Side-chain changes in a minibinder directed at a Sulfitobacter tyrosine protein phosphatase

The target was a tyrosine protein phosphatase from Sulfitobacter.

Target sequence: MPERFLIAADLPGQLTIMPCPTGEDLPDQFETFAQAGITRIISMLAPDEAALLGVASEAALCAKAGMVFENHPIVDFGLPDETAFRRLVIQIADHLHSGAHVAIHCRAGIGRSGMVASAVLIRLGQTPEQAIEQVSTGRGVSIPDTIEQRQFILNFEK

Starting binder sequence: SDAARARHAALVKTAEEKIPKILKHMERELAELRRVEGPEPDPEKVREIKRKARAHIEFLLKHVAQ

Predicted starting complex, target first:
């Protein structure tokens, strides 16, 4: 069972981050995500990263389990395109207000996932510092990965 | 199988490329913490930075072992 880290649940929906699902029982893992109430999975992996980690078919796995899949690549240890990132954050916040349980993953569920989750919390009204603390507490380690990624979060405007 | 061997080799190469980057970012975070808090920063913050690097490395090595 891959680990999942609840970040926010004091909402109509719920926000989770997690490492990339891996291993032999991927269809069963994705069914388990759906049974746990996850309705939307958002991957921050580049396509070649997804293939290497064994989840090239993640869209099909999500569809079979009845979940919506989206892929919004961010280079590992990198920064996103600001305009596309803001649009994604707004969409996630809207899904949460509508009652969806959204799960976000990258490779380890720390850096890229930490940036997205933090920005969603900022969109929902937290200060950047509060957002980083809440995501870090939920993940069990400090997030994100790099000083540059942290500064990106600190400069993010709702 | 040849496909499994190729994937394993790619995972090893990825770990070899990523582990130095993980350690570099860890050291940069520790240096910044010392800049802000002085030469003996909060030991719990030091442990958290190191724990993050360990979590990344453990994830990479788990995939190599599979």
């Amino acid at each position: 069972m891959p680990e999942r880290f609840l970040i926010a649940a004091d909402l109509p929906g719920q926000l989770t981050i997690m490492p990339c699902p891996t291993g032999e029982d991927l269809p069963d893992q994705f069914e388990t995500f759906a049974q746990a109430g996850i309705t939307r999975i958002i991957s921050m992996l580049a396509p070649d990263e997804a293939a290497l980690l064994g989840v090239a078919s993640e869209a099909a796995l999500c569809a079979k389990a009845g979940m919506v899949f989206e892929n919004h690549p961010i280079v590992d240890f990198g920064l996103p395109d600001e305009t596309a990132f803001r649009r994604l954050v707004i969409q996630i916040a809207d899904h949460l207000h509508s009652g969806a349980h959204v799960a976000i993953h990258c490779r380890a569920g720390i850096g890229r996932s930490g940036m997205v989750a933090s920005a969603v919390l900022i969109r929902l009204g937290q200060t950047p510092e509060q957002a980083i603390e809440q995501v870090s507490t939920g993940r069990g380690v400090s997030i994100p990965d790099t000083i540059e990624q942290r500064q990106f979060i600190l400069n993010f405007e709702k | 199988s040849d496909a499994a061997r190729a994937r394993h080799a790619a995972l090893v190469k990825t770990a070899e490329e990523k582990i130095p980057k993980i350690l570099k970012h860890m050291e940069r975070e520790l240096a910044e913490l010392r800049r802000v808090e002085g030469p003996e920063p909060d030991p719990e913050k030091v442990r958290e930075i190191k724990r993050k690097a360990r979590a990344h490395i453990e994830f990479l090595l788990k995939h190599v072992a599979q």

All structures were computed, so every effect on binding described here is a prediction rather than a measurement.

1. The change H25→F replaced a histidine in the binder's first helix that lay against target residues F77 and T146. The variant was level with the starting design by the score, and that design remained the baseline. Phenylalanine met the same residues, suggesting that either ring could cover this surface. Elsewhere, binder R7 gained a hydrogen bond to the backbone of target L52.

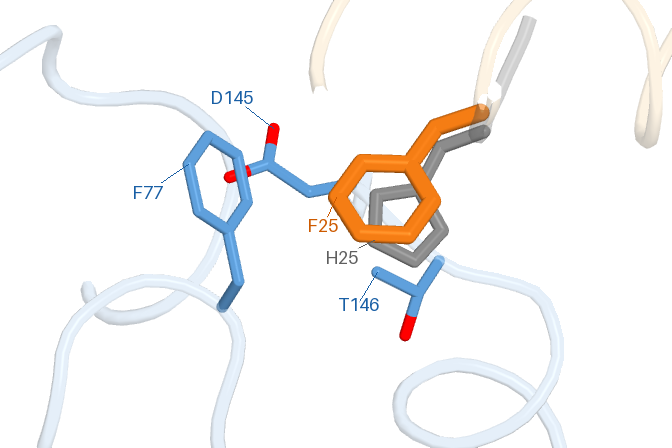
H25→F beside target F77, D145 and T146, with the old side chain in gray, the new one in orange and target residues in blue. Dashes in these pictures mark polar contacts in a single prediction; the text goes by what most predictions agree on, which may be fewer bonds.

2. Binder E29, which only grazed target D145 and I147 from the first helix, underwent the change E29→I. This was predicted to destabilize the complex severely, and it was discarded. The binder could no longer be placed reliably on the target. Glutamate's sparse contacts did not explain so large an effect, although its charge or polarity may have mattered.

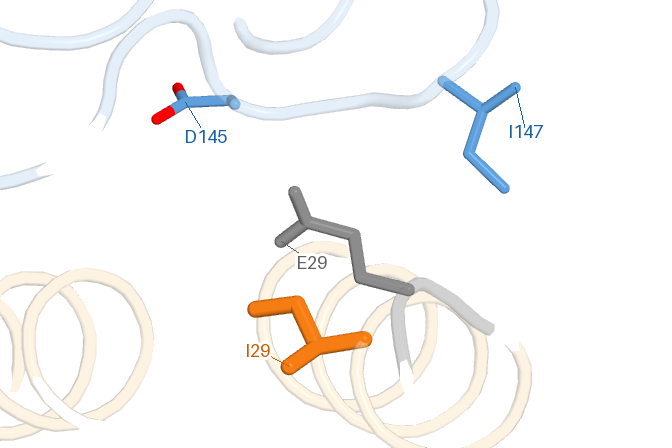
E29→I near target D145 and I147, with the variant superimposed on the baseline pose.

3. In the second helix, K52→F replaced a lysine that rested on target I110 and hydrogen-bonded to the backbone of target P144. By the score, the variant was far inferior to the baseline. No dependable binding arrangement emerged. Phenylalanine cannot donate a hydrogen bond, and its rigid ring may have fitted poorly where a flexible chain had reached the target backbone.

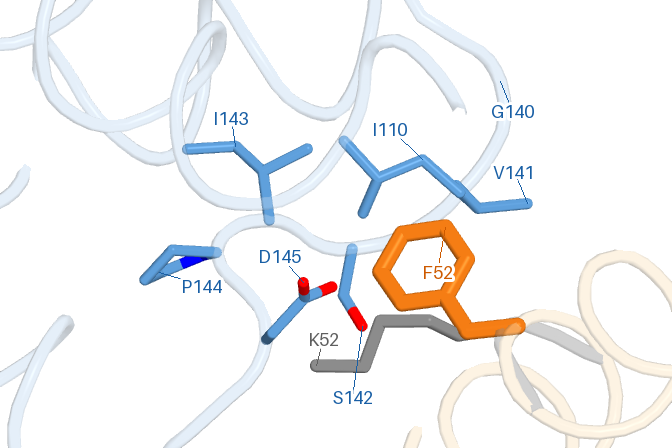
K52→F overlaid on the baseline pose, with target I110 and G140 through D145.

4. The change K52→Y exchanged the same lysine, with its contacts to target I110 and P144, for an aromatic residue bearing a hydroxyl. A large destabilization was predicted, and lysine was retained. The binder's position was again uncertain, suggesting that a donor on a bulky ring could not substitute for lysine's shape or charge.

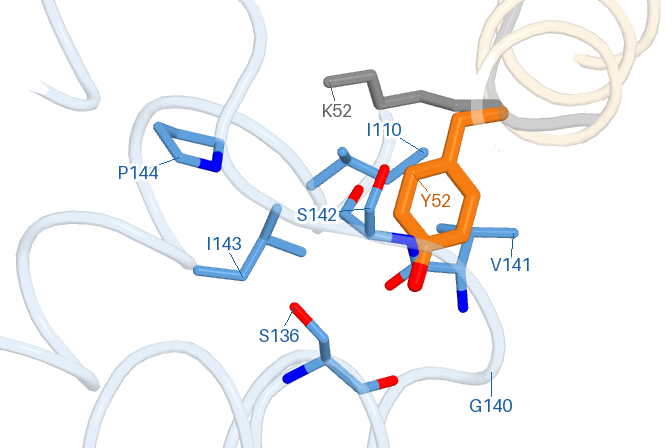
K52→Y overlaid on the baseline pose, with target I110, S136 and G140 through P144.

5. The changes K52→L and F59→D were made together in the second helix, where the lysine had engaged target I110 and P144 and the phenylalanine had covered target P19 and R107. The pair proved far inferior by the score and gave no trustworthy model of the complex. Losing the lysine's hydrogen bond or replacing a packed ring with a carboxylate could each have been costly, but their effects could not be separated.

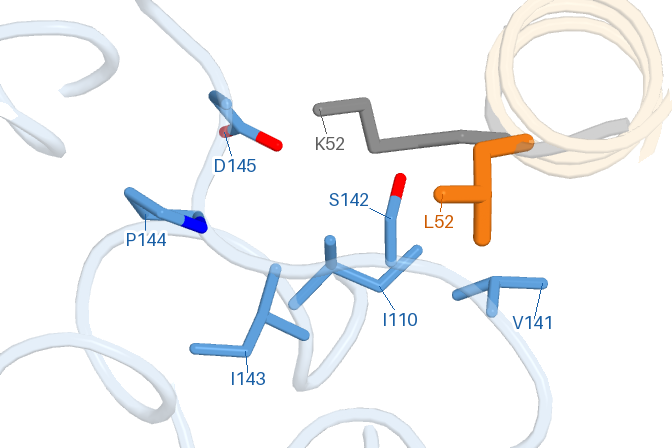
K52→L from the double variant, superimposed on the baseline pose beside target I110 and V141 through D145.

6. The change R51→A shortened a second-helix arginine that leaned on target V141. It was predicted to stabilize the complex, and the variant became the baseline. Alanine made only marginal contact with V141, so added packing did not account for the gain. Removing a long, charged side chain may have lowered the cost of approaching a nonpolar patch.

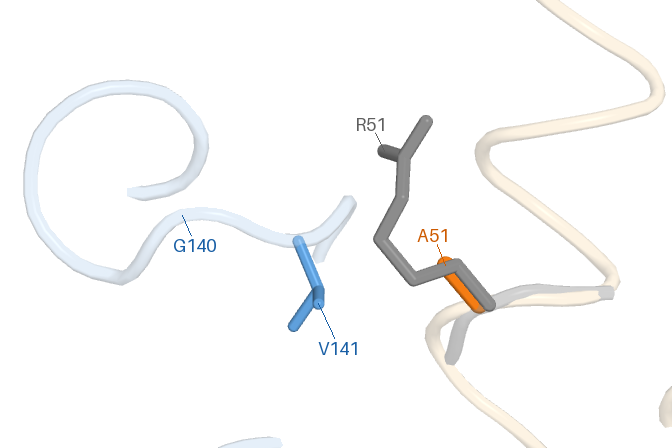
R51→A next to target G140 and V141.

7. With E29→Y, a large aromatic residue replaced the binder glutamate at the fringe of target D145 and I147. The score placed this variant far below the baseline. Tyrosine nevertheless lay against target D145, T146 and I147 and hydrogen-bonded to the T146 backbone. Like isoleucine, it removed a negative charge, a loss that may have outweighed the added contacts.

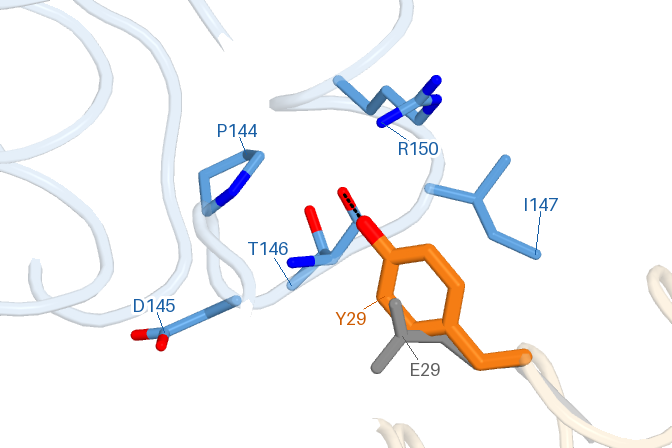
E29→Y with target P144 through I147 and R150.

8. Near the start of the first helix, A10→L enlarged an alanine that just reached target L52. Predicted stability was essentially unchanged, and alanine was kept. The new leucine did settle against L52, but binder L11 already covered that residue, so further nonpolar contact may have had little to add.

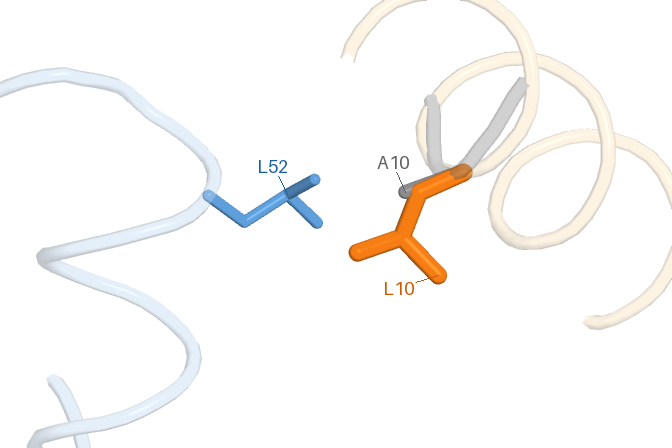
A10→L beside target L52.

9. The change H56→N replaced a second-helix histidine that nestled against target A108, I110 and D145 and hydrogen-bonded to D145. The complex was predicted to be greatly destabilized, and no reliable pose was obtained. Asparagine can also form hydrogen bonds, but it was probably too small to fill the site and reach the aspartate as the ring had.

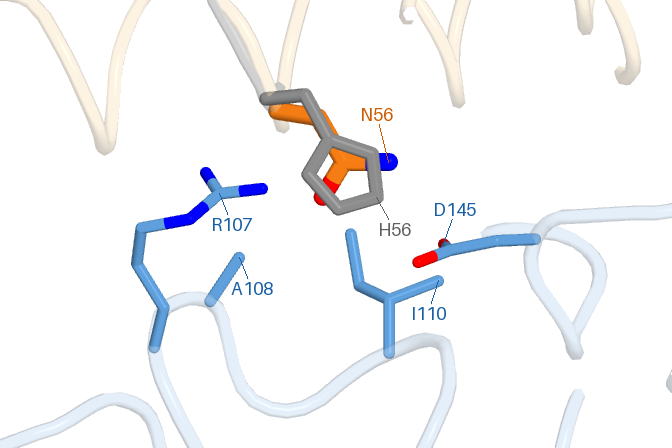
H56→N overlaid on the baseline pose, among target R107, A108, I110 and D145.

10. One variant combined H25→F, at the histidine lying on target F77 and T146, with A55→V, at a second-helix alanine that skimmed target I110 and V141. It was superior by the score, and both changes entered the baseline. F25 kept the histidine's partners, while V55 packed against I110. Binder K52 gained contact with V141, and binder K21 drew away from F77. Because H25→F alone had been neutral, better nonpolar packing by valine was the likelier cause, although A55→V was not tested separately.

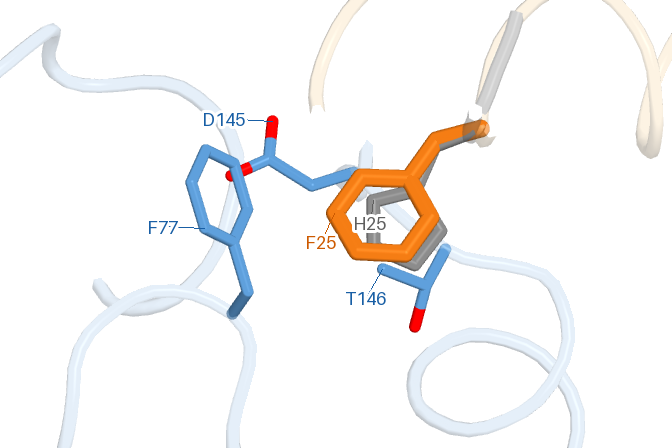
H25→F from the double variant, with target F77, D145 and T146.

11. The change E29→N put a shorter, neutral polar residue in place of the binder glutamate bordering target D145 and I147. The result was far inferior to the baseline by the score. Asparagine hydrogen-bonded to the D145 backbone, while binder T14 lost contact with target L52 and binder K18 with target F77. Since aliphatic, aromatic and polar replacements had all fared badly, the negative charge was plausibly important, though the contacts did not show why.

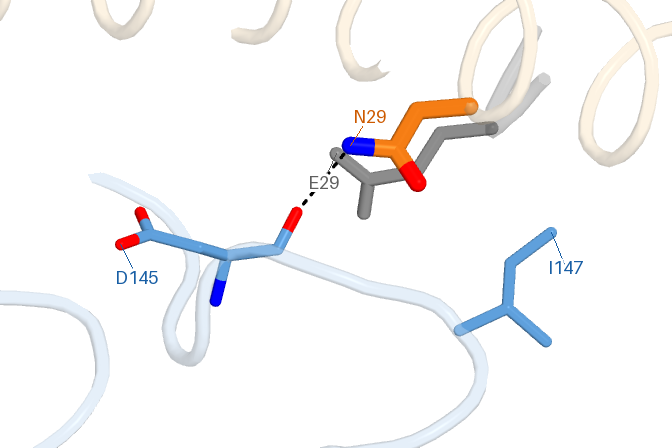
E29→N near target D145 and I147.

12. In the first helix, K18→H altered a lysine that formed a salt bridge with target D76, touched target F77 and sat near the like charge of target R107. The change was predicted to destabilize the complex strongly. Histidine offered only a hydrogen bond to D76. Binder K52 also lost contact with target V141, although binder H63 gained a hydrogen bond to target T22. Lysine's salt bridge and reach were apparently worth more than any relief from repulsion.

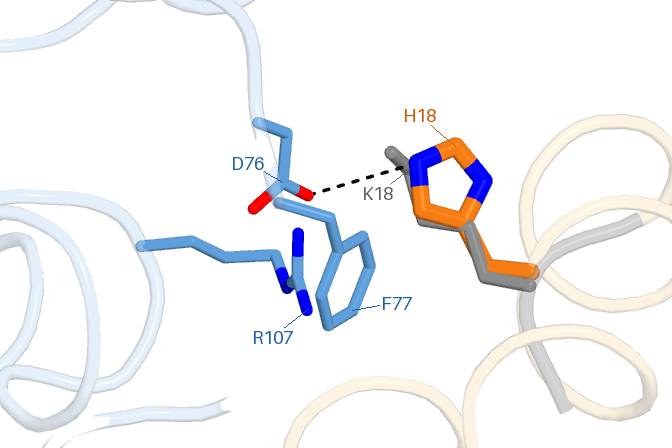
K18→H with target D76, F77 and R107.

13. The change I22→N introduced an amide where a first-helix isoleucine rested on target F77. By the score, it was inferior by a wide margin. Asparagine still touched F77, but a polar group probably made a poor partner for the nonpolar ring. Elsewhere, binder H56 lost its hydrogen bond to target R107, and binder K52 gained one to the backbone of target S142.

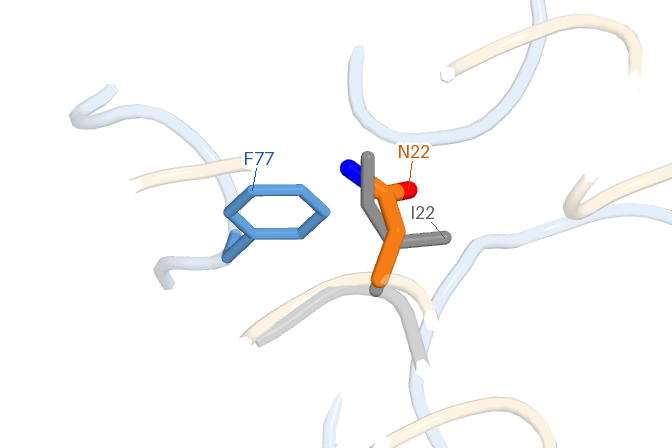
I22→N beside target F77.

14. Binder V55, seated against target I110, underwent the change V55→Q. This was predicted to destabilize the complex, so valine stayed. Glutamine hydrogen-bonded to target R139 instead of packing against I110, and binder K52 added a bond to the backbone of target S142. These polar contacts seemingly did not repay the lost nonpolar fit.

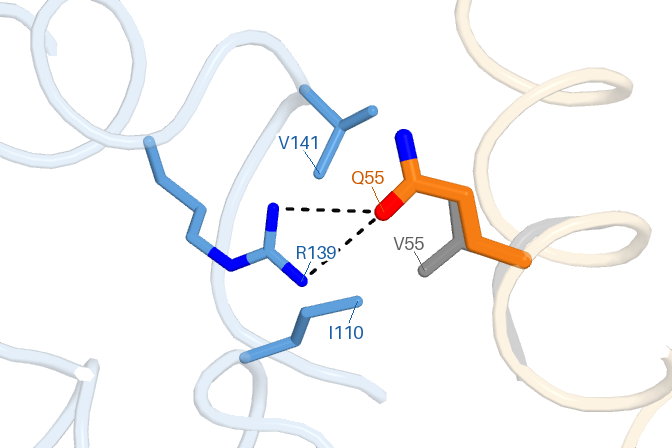
V55→Q among target I110, R139 and V141.

15. The change E48→R reversed the charge of a second-helix residue that had only brushed target S142. The variant was superior by the score and became the baseline. Arginine formed a salt bridge with target E133, hydrogen-bonded to target T137 and lay along target V141 and S142, while its backbone bonded to that of S142. Binder K52 gained a hydrogen bond to the target D145 backbone, binder H63 one to target T22, and binder F59 met target L53, although binder T14 left target L52. Arginine's length and positive charge probably brought a previously unused acidic site within reach.

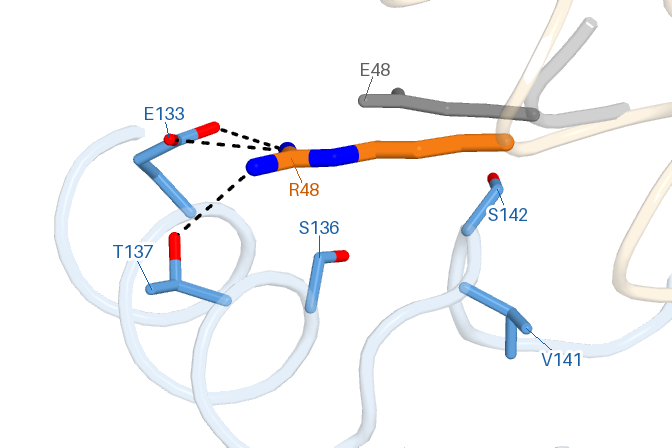
E48→R with target E133, S136, T137, V141 and S142.

16. The change K52→N shortened the binder lysine, which by then touched target I110, V141, S142 and D145 and bonded to the backbones of P144 and D145. A loss of stability was predicted, and the change was not kept. Asparagine hydrogen-bonded to D145 and the S142 and P144 backbones but lacked lysine's packing. Binder H56 lost its bond to target R107, while binder E29 gained a salt bridge with target R150. Taken with the aromatic replacements, this suggested that the site favored a long, slender chain ending in a charged donor.

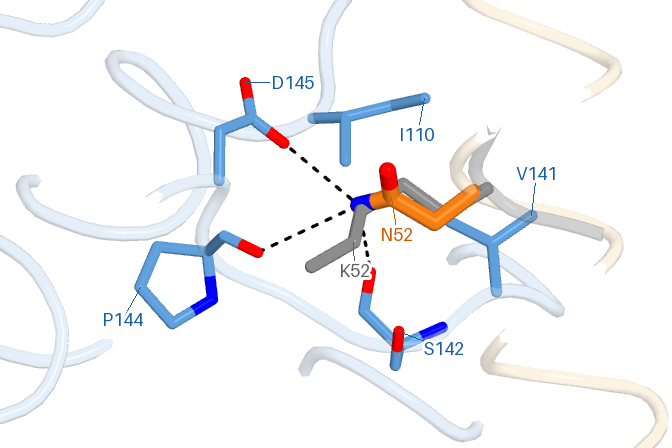
K52→N among target I110, V141, S142, P144 and D145.

17. In the first helix, K21→M replaced a lysine that had only glancing contact with target F77. The score was about equal to that of the baseline, which was retained. Methionine packed against F77, perhaps redundantly, because binder K18, I22 and F25 already surrounded that ring.

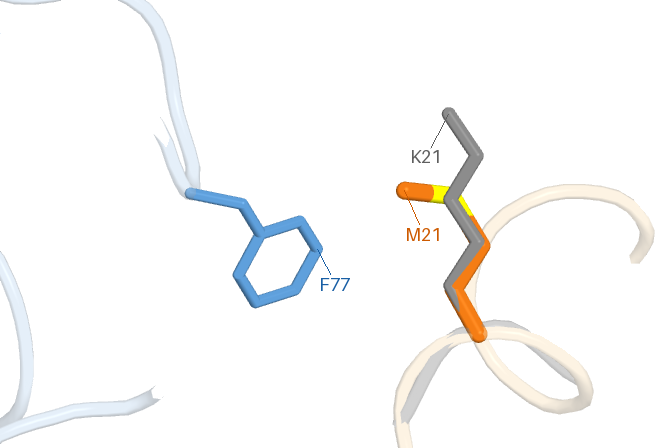
K21→M beside target F77.

18. The change R28→Y replaced a first-helix arginine that lay across target I147 and formed a salt bridge with target E148. It was predicted to destabilize the complex greatly. Tyrosine preserved the I147 contact but not the salt bridge, the likeliest source of the penalty. The second helix also lost contacts, with binder K52 giving up its packing and hydrogen bond at target D145 and binder F59 leaving target L53. A new bond from binder R47 to the backbone of target G140 evidently did not compensate.

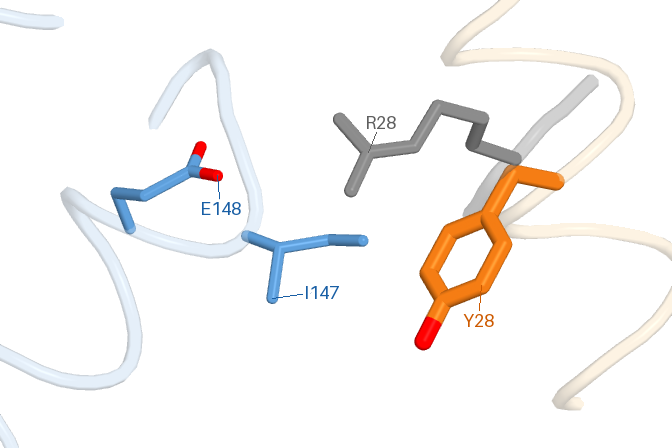
R28→Y with target I147 and E148.

19. With I49→M, an unbranched side chain replaced a second-helix isoleucine that scarcely reached target S142. No appreciable change in stability was predicted, and the baseline stood. Methionine was equally peripheral to S142, which probably explained the indifference.

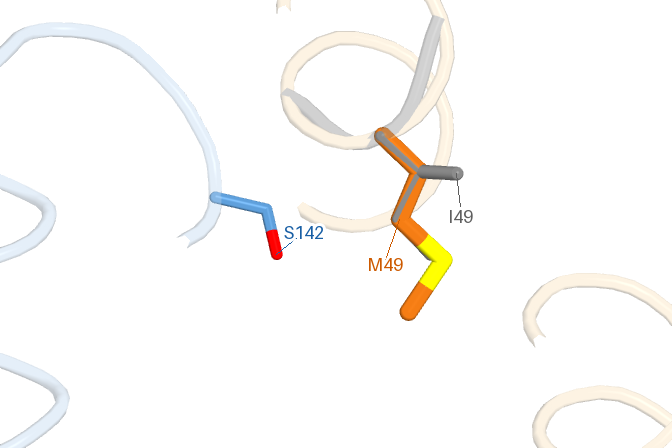
I49→M near target S142.

The best design overall was the variant from paragraph 15, carrying H25→F, E48→R, R51→A and A55→V. It was far superior to the starting design by the score, and its interface was modelled with confidence.

Final binder sequence: SDAARARHAALVKTAEEKIPKILKFMERELAELRRVEGPEPDPEKVRRIKAKARVHIEFLLKHVAQ

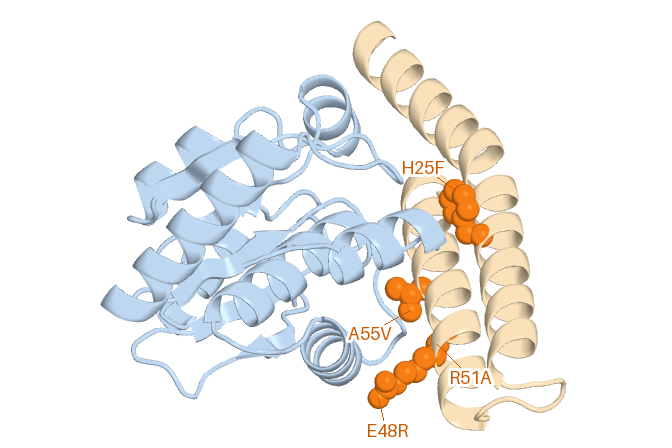
The whole final complex, with the target in pale blue, the binder in pale orange and the side chains that differ from the start as orange spheres.

On the binder's second helix, the predictions favored side chains that combined packing with hydrogen bonding around target I110 and the V141 to D145 loop. These were a flexible lysine at 52 reaching the loop backbone, a histidine at 56 between target R107 and D145, and an arginine at 48 extending to target E133. Beside them, compact nonpolar residues were preferred, with alanine at 51 and valine at 55. Binder F59, L60 and H63 continued the interface over target P19, T22, L53 and R107, and binder R7 and L11 met target L52, but none of these was varied alone.

On the first helix, the predictions favored positive residues at 18 and 28, paired with target D76 and E148, and cover for target F77 from a nonpolar residue at 22 and either histidine or phenylalanine at 25. Glutamate was preferred at 29 despite its slight direct contact. The changes to avoid were those that removed these charges, put aromatic rings at 52, shortened 52 or 56, or placed amides against the nonpolar partners of 22 and 55. Extra packing at binder positions 10 and 21 brought no predicted benefit, and new hydrogen bonds did not offset the loss of a salt bridge or a close nonpolar fit.